Researcher: The target is the molecular chaperone IbpA, of the HSP20 family, from Tenuibacillus multivorans.

Target sequence: MELINDFFQSKHHQSLMHNIDQIFQPNQKIIPIDISENRSFFIITATLAGIPKENINLELMGDQLIININHKNNPYEKRKVDLPSYVTPNGMKARHRDGILQIKFPKIKGESIEIN

Starting nanobody, numbered sequentially: QVQLQESGGGLVAAGGSLRLSCAASGNISSIYSMGWYRQAPGKERELVASIRSSGGTNYADSVKGRFTISRDNAKNTVYLAMASLKPEDTAVYYCAALDASVGVRIPIDGEPEYYWGQGTQVTVSS

Modeller: All the structures and binding outcomes here come from computation, and none from measurement.

Researcher: The binder's R52, in CDR2, forms a salt bridge with target D63, hydrogen-bonds to the backbone of P84 and V87, and rests against T88 and P89. Could R to K at position 52 give a tighter hold?

Modeller: Yes, a tighter predicted hold, making this the running best. K52 bonds to the backbone of target S85 and V87 and keeps T88, though the salt bridge is absent here. Lysine's smaller tip may suit this loop better.

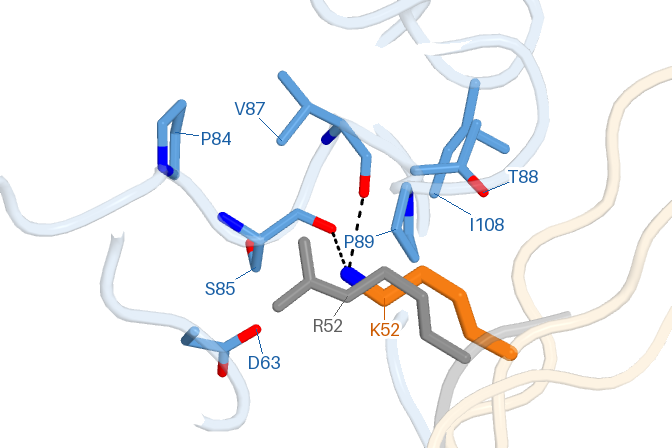
R to K at position 52 beside target D63, S85, V87 and T88, with the old side chain gray, the new one orange and target residues blue. In every panel, a dashed line is a polar contact in that particular model; a bond that most other predictions lack is treated as absent in the text.

Researcher: In CDR1, Y32 lies against target G62, D63 and P89 and hydrogen-bonds to D63. Does Y to N at position 32 compromise recognition?

Modeller: No, predicted recognition is essentially unaffected, and the running best stays. N32 only grazes target G62. Either the ring contributes little, or new CDR2 bonds to the backbone of target K107 and K109 compensate.

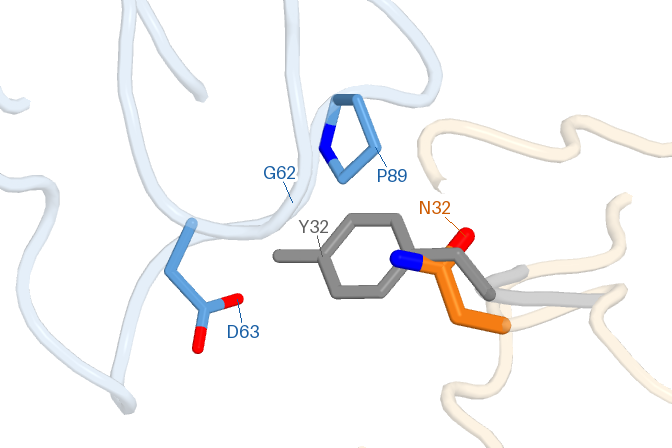
Y to N at position 32, with target G62, D63 and P89.

Researcher: S33 in CDR1 hydrogen-bonds to target N90, and P112 in CDR3 leans on target M92. Would S to Y at position 33, with P to F at position 112, be a gain or a loss?

Modeller: A predicted loss, so neither is kept. Y33 trades N90 for a bond to target T88 and contact with P89, while F112 still meets M92. The rings may crowd the interface, but I can't separate their effects.

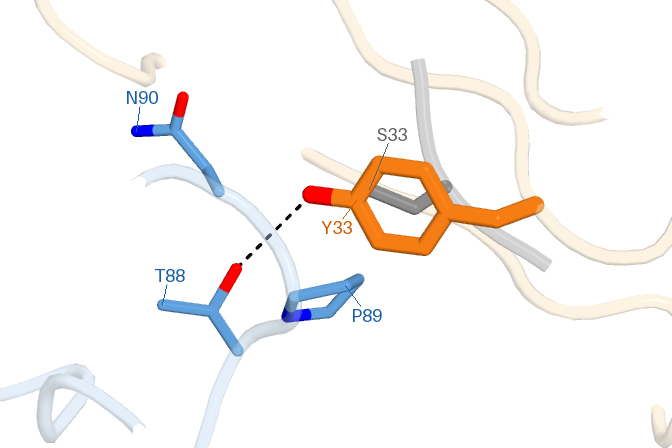
S to Y at position 33, with target T88, P89 and N90.

Researcher: Back to Y32 and its contacts with target G62, D63 and P89. Is Y to G at position 32 harmful or helpful?

Modeller: Neither, by the prediction, so tyrosine stays. G32 has no lasting target contact. Together with the asparagine mutant, this suggests the ring is dispensable despite all it touches.

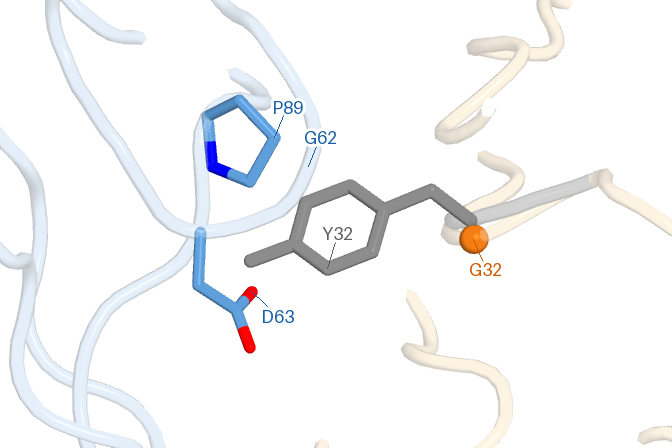
Y to G at position 32, with target G62, D63 and P89.

Researcher: G110 in CDR3 just brushes target M92 and A94. Any binding benefit from G to R at position 110?

Modeller: None. It's a large predicted liability and is dropped. R110 finds no steady partner, and the binder loses its P112 contact with target M92 and its Y37 bond to N90. The loop may need glycine's flexibility here.

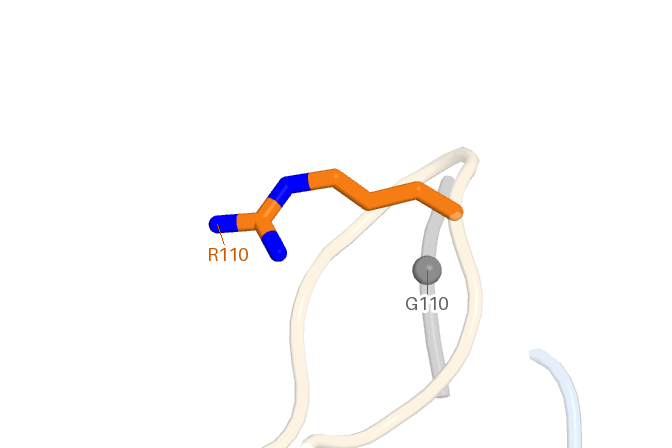
G to R at position 110, with no target residue near enough to draw.

Researcher: L98 in CDR3 sits against target P89. Predict the consequence of L to I at position 98 for target engagement.

Modeller: Probably much stronger engagement, and this becomes the running best. I98 still sits against P89. The binder's Y32 switches its bond from target D63 to the G62 backbone, Y37 bonds to the G91 backbone, and K52 reaches target I108. Isoleucine branches nearer the main chain, which may seat the binder better.

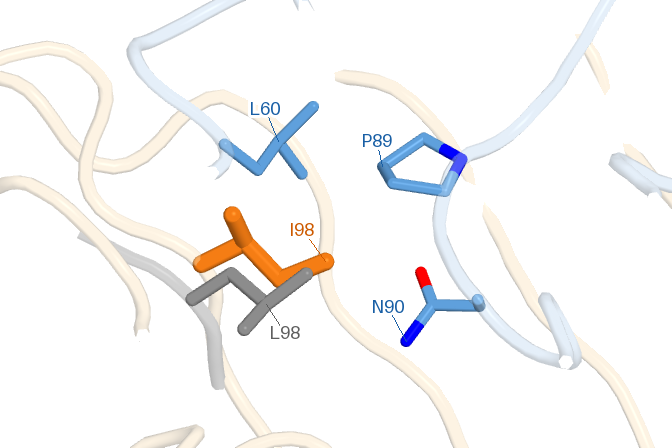
L to I at position 98, with target L60, P89 and N90.

Researcher: I106 in CDR3 pairs backbone to backbone with target L58 and nestles against L58, L60 and M92. Could I to R at position 106 tighten the hold?

Modeller: No, the predicted hold is far looser, and isoleucine stays. The mutant has no reliable binding pose, so I can't describe its contacts. Burying a charge among those hydrophobic side chains is probably too costly.

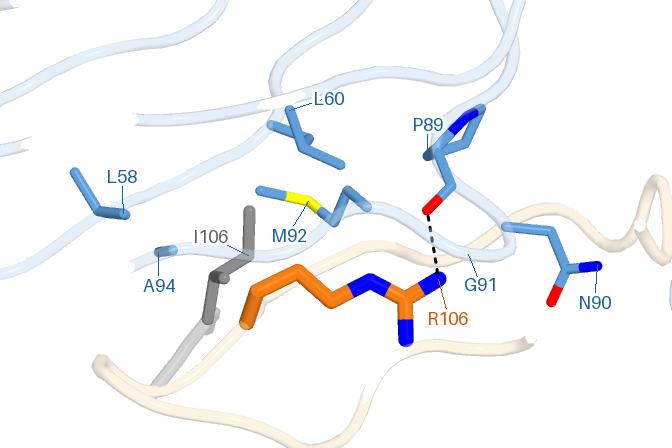
I to R at position 106, with target L58, L60 and M92.

Researcher: Y114 in CDR3 hydrogen-bonds to the backbone of target P89. Does Y to L at position 114 compromise recognition?

Modeller: Yes, predicted recognition suffers, so we keep tyrosine. L114 only skims target N90. Leucine has no hydroxyl to make that bond, which likely contributes.

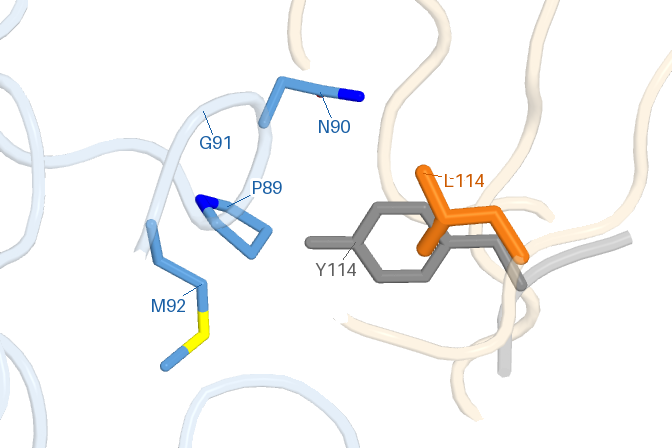
Y to L at position 114, with target P89 and N90.

Researcher: The binder's P112 now touches target M92 only lightly. Would P to W at position 112 be a gain or a loss?

Modeller: A large predicted loss, so proline remains. W112 presses on target L60 and M92, yet the binder's Y32 and T57 lose their bonds to the backbone of target G62 and K109. As phenylalanine may have done earlier, a big ring could disturb a loop shaped by proline.

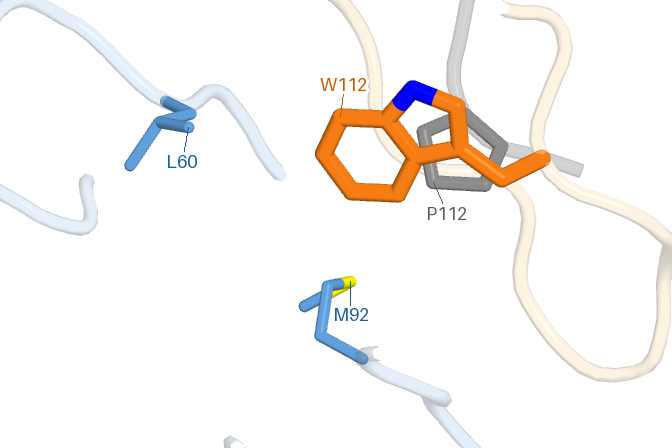
P to W at position 112, with target L60 and M92.

Researcher: M34 beside CDR1's S33 grazes target N90, and S101 in CDR3 grazes target M61. Is M to V at position 34, with S to T at position 101, harmful or helpful?

Modeller: Helpful in the prediction, and both enter the running best. The new residues touch the same partners just as lightly, while the binder's G55 gains a backbone bond with target S112. The effect looks indirect, and neither mutation can be credited alone.

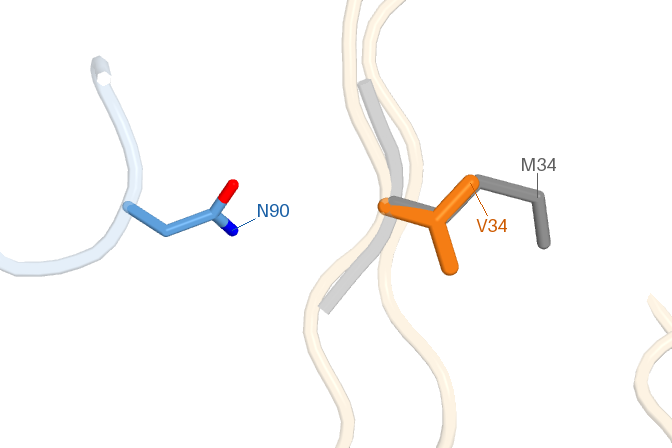
M to V at position 34, with target N90.

Researcher: S50 in CDR2 rests against target N90. Any binding benefit from S to N at position 50?

Modeller: None. It's predicted to be a severe liability and is discarded. N50 adds a hydrogen bond to target T88, but the binder's G55, T57 and N58 lose their bonds to the backbone of target S112, G110 and K109. The larger side chain may push CDR2 out of place.

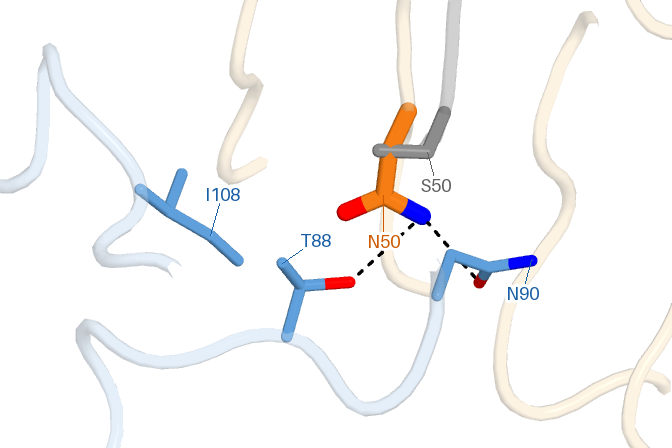
S to N at position 50, with target T88, N90 and I108.

Researcher: K52 now forms a salt bridge with target D63, bonds to the S85 and V87 backbone, and contacts T88 and I108. Nearby, the binder's G56 brushes target I108 and G110. Predict the consequence of K to R at position 52 with G to S at position 56.

Modeller: Probably much weaker engagement, so the running best stands. R52 keeps the salt bridge and backbone bonds but leaves target T88 and I108, and S56 grazes S85 and I108. The same three CDR2 bonds disappear. Arginine already fared worse than lysine, but serine's share is unknown.

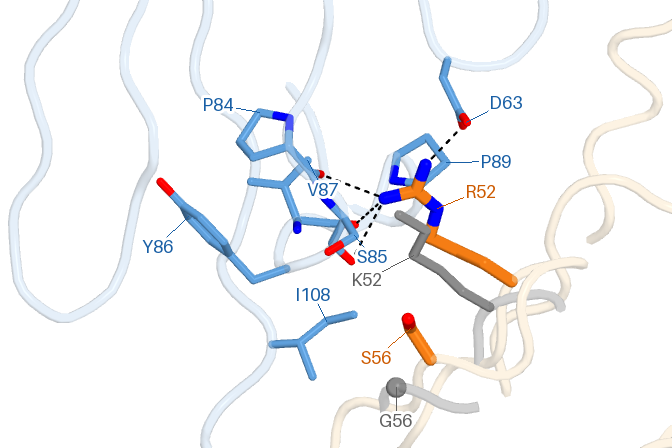
K to R at position 52 and G to S at position 56, with target D63, S85, V87 and I108.

Researcher: Returning to S50, against target N90, could S to V at position 50 give a tighter hold?

Modeller: No, a far looser predicted hold, and serine stays. V50 contacts target T88 and N90, while the binder's T57 and N58 again lose their bonds to target G110 and K109. With polar and nonpolar replacements both faring badly, size seems the likely problem.

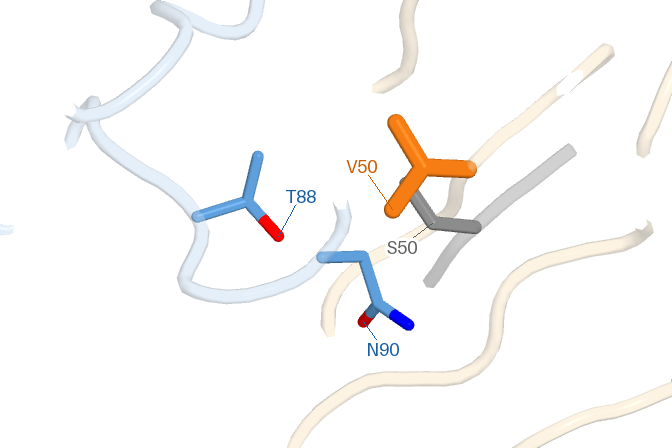
S to V at position 50, with target T88 and N90.

Researcher: V102 in CDR3 makes glancing contact with target L60 and M61. Does V to T at position 102 compromise recognition?

Modeller: Yes, predicted recognition is compromised, so valine stays. T102 grazes target E59 and M61, and the binder's G55 and N58 lose bonds over in CDR2. The local contacts don't explain this.

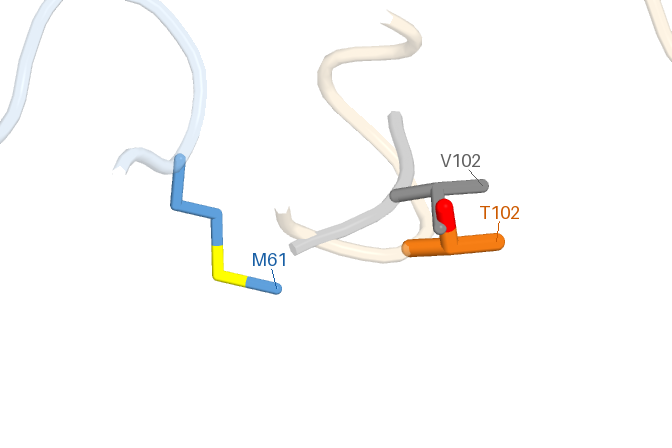
V to T at position 102, with target M61.

Researcher: G56 sits lightly against target I108 and G110. Would G to T at position 56 be a gain or a loss?

Modeller: A predicted loss, and it isn't kept. T56 settles against target I108, while the binder's K52 loses that contact and G55 loses its bond to target S112. This turn may favor glycine, which would also fit the earlier mutant carrying serine.

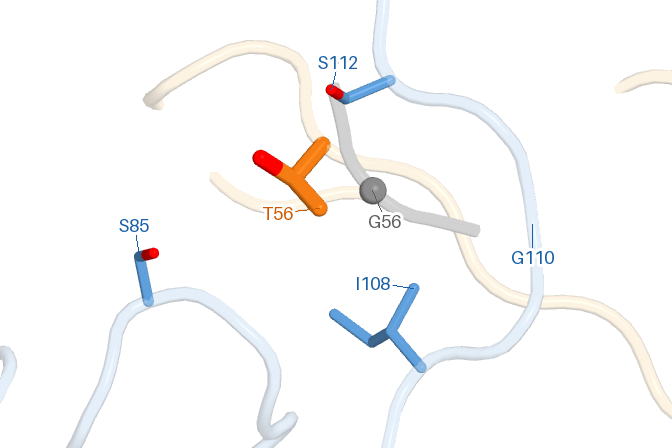
G to T at position 56, with target S85, I108, G110 and S112.

Researcher: The binder's T101 only brushes target M61. Is T to F at position 101 harmful or helpful?

Modeller: Neither, going by the prediction, so threonine remains. F101 brushes M61 too, and nothing else changes. The ring probably has no pocket to fill.

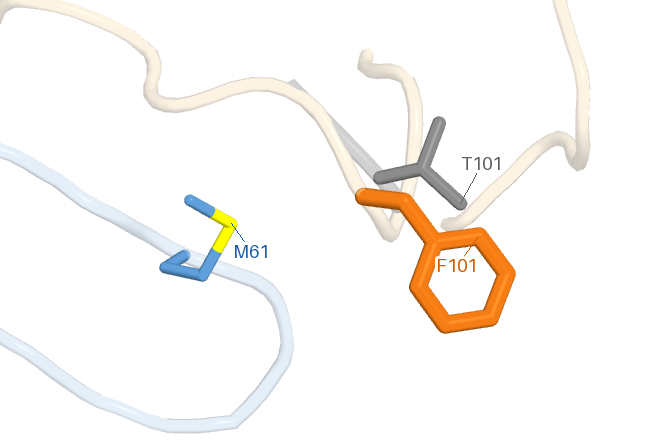
T to F at position 101, with target M61.

Researcher: N58 in CDR2 hydrogen-bonds to the backbone of target K107 and K109 and touches target I108. Any binding benefit from N to Y at position 58?

Modeller: No predicted benefit or harm, and the running best is unchanged. Y58 gives up those contacts and lies against target T88 and P106. The new packing may offset the lost bonds.

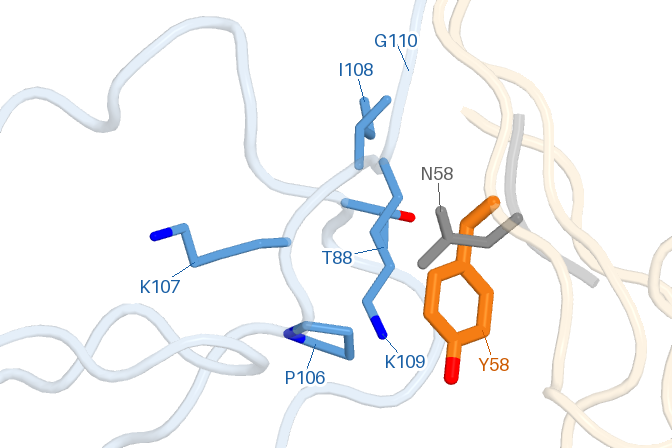
N to Y at position 58, with target T88, P106, K107 and K109.

Researcher: Consider V102 again, at the edge of target L60 and M61. Predict the consequence of V to R at position 102.

Modeller: Probably no change in engagement, so valine stays. R102 skims the same residues, and its charge may simply point into solvent. Why arginine is tolerated when threonine isn't remains unclear.

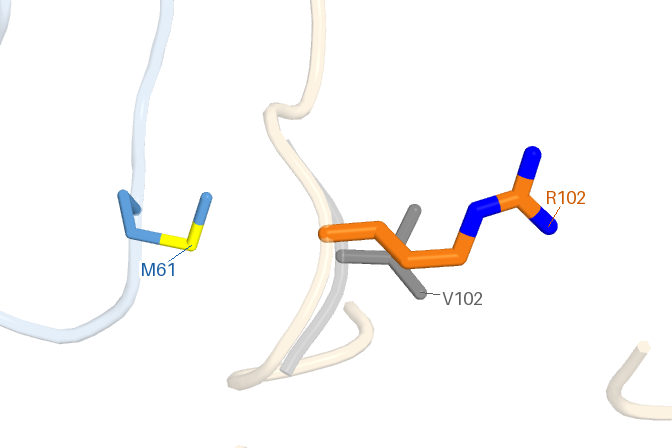
V to R at position 102, with target M61.

Researcher: Which design is best overall?

Modeller: The one with K52, I98, V34 and T101. It is predicted to bind far better than the start, with a confidently modelled interface.

Final sequence: QVQLQESGGGLVAAGGSLRLSCAASGNISSIYSVGWYRQAPGKERELVASIKSSGGTNYADSVKGRFTISRDNAKNTVYLAMASLKPEDTAVYYCAAIDATVGVRIPIDGEPEYYWGQGTQVTVSS

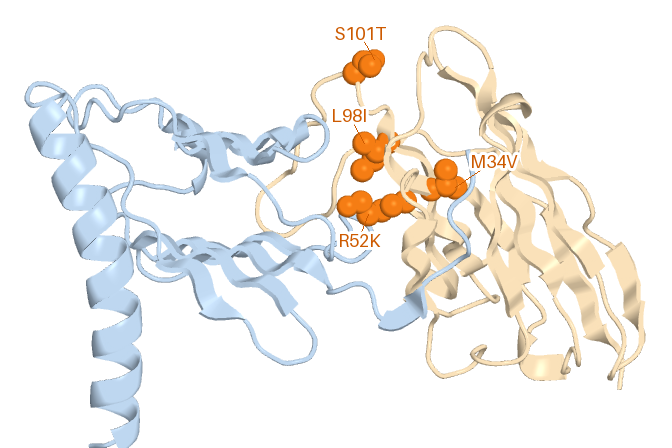
The final complex, with the target pale blue, the binder pale orange and side chains that differ from the start as orange spheres.

Researcher: What does this target want from a binder?

Modeller: The predictions favor a CDR3 that pairs its backbone with target L58, L60 and A94 and puts hydrophobic I106 against L58 and M92. The binder's I108 lies against target R95 and H96, and D109 forms a salt bridge with K53, though neither binder position was varied. Around the target's S85 to N90 loop, they favor isoleucine at binder position 98, lysine at 52, a small serine at 50 and tyrosine at 114. Glycine at 56 may help CDR2 lie along target K107 to S112.

They disfavor arginine at binder position 106 or 110, tryptophan at 112, threonine at 102 and added bulk at 50 or 56. Positions 32, 58 and 101 tolerate the replacements tried. The predicted gains come from conservative swaps, while larger side chains that add contacts often cost others elsewhere.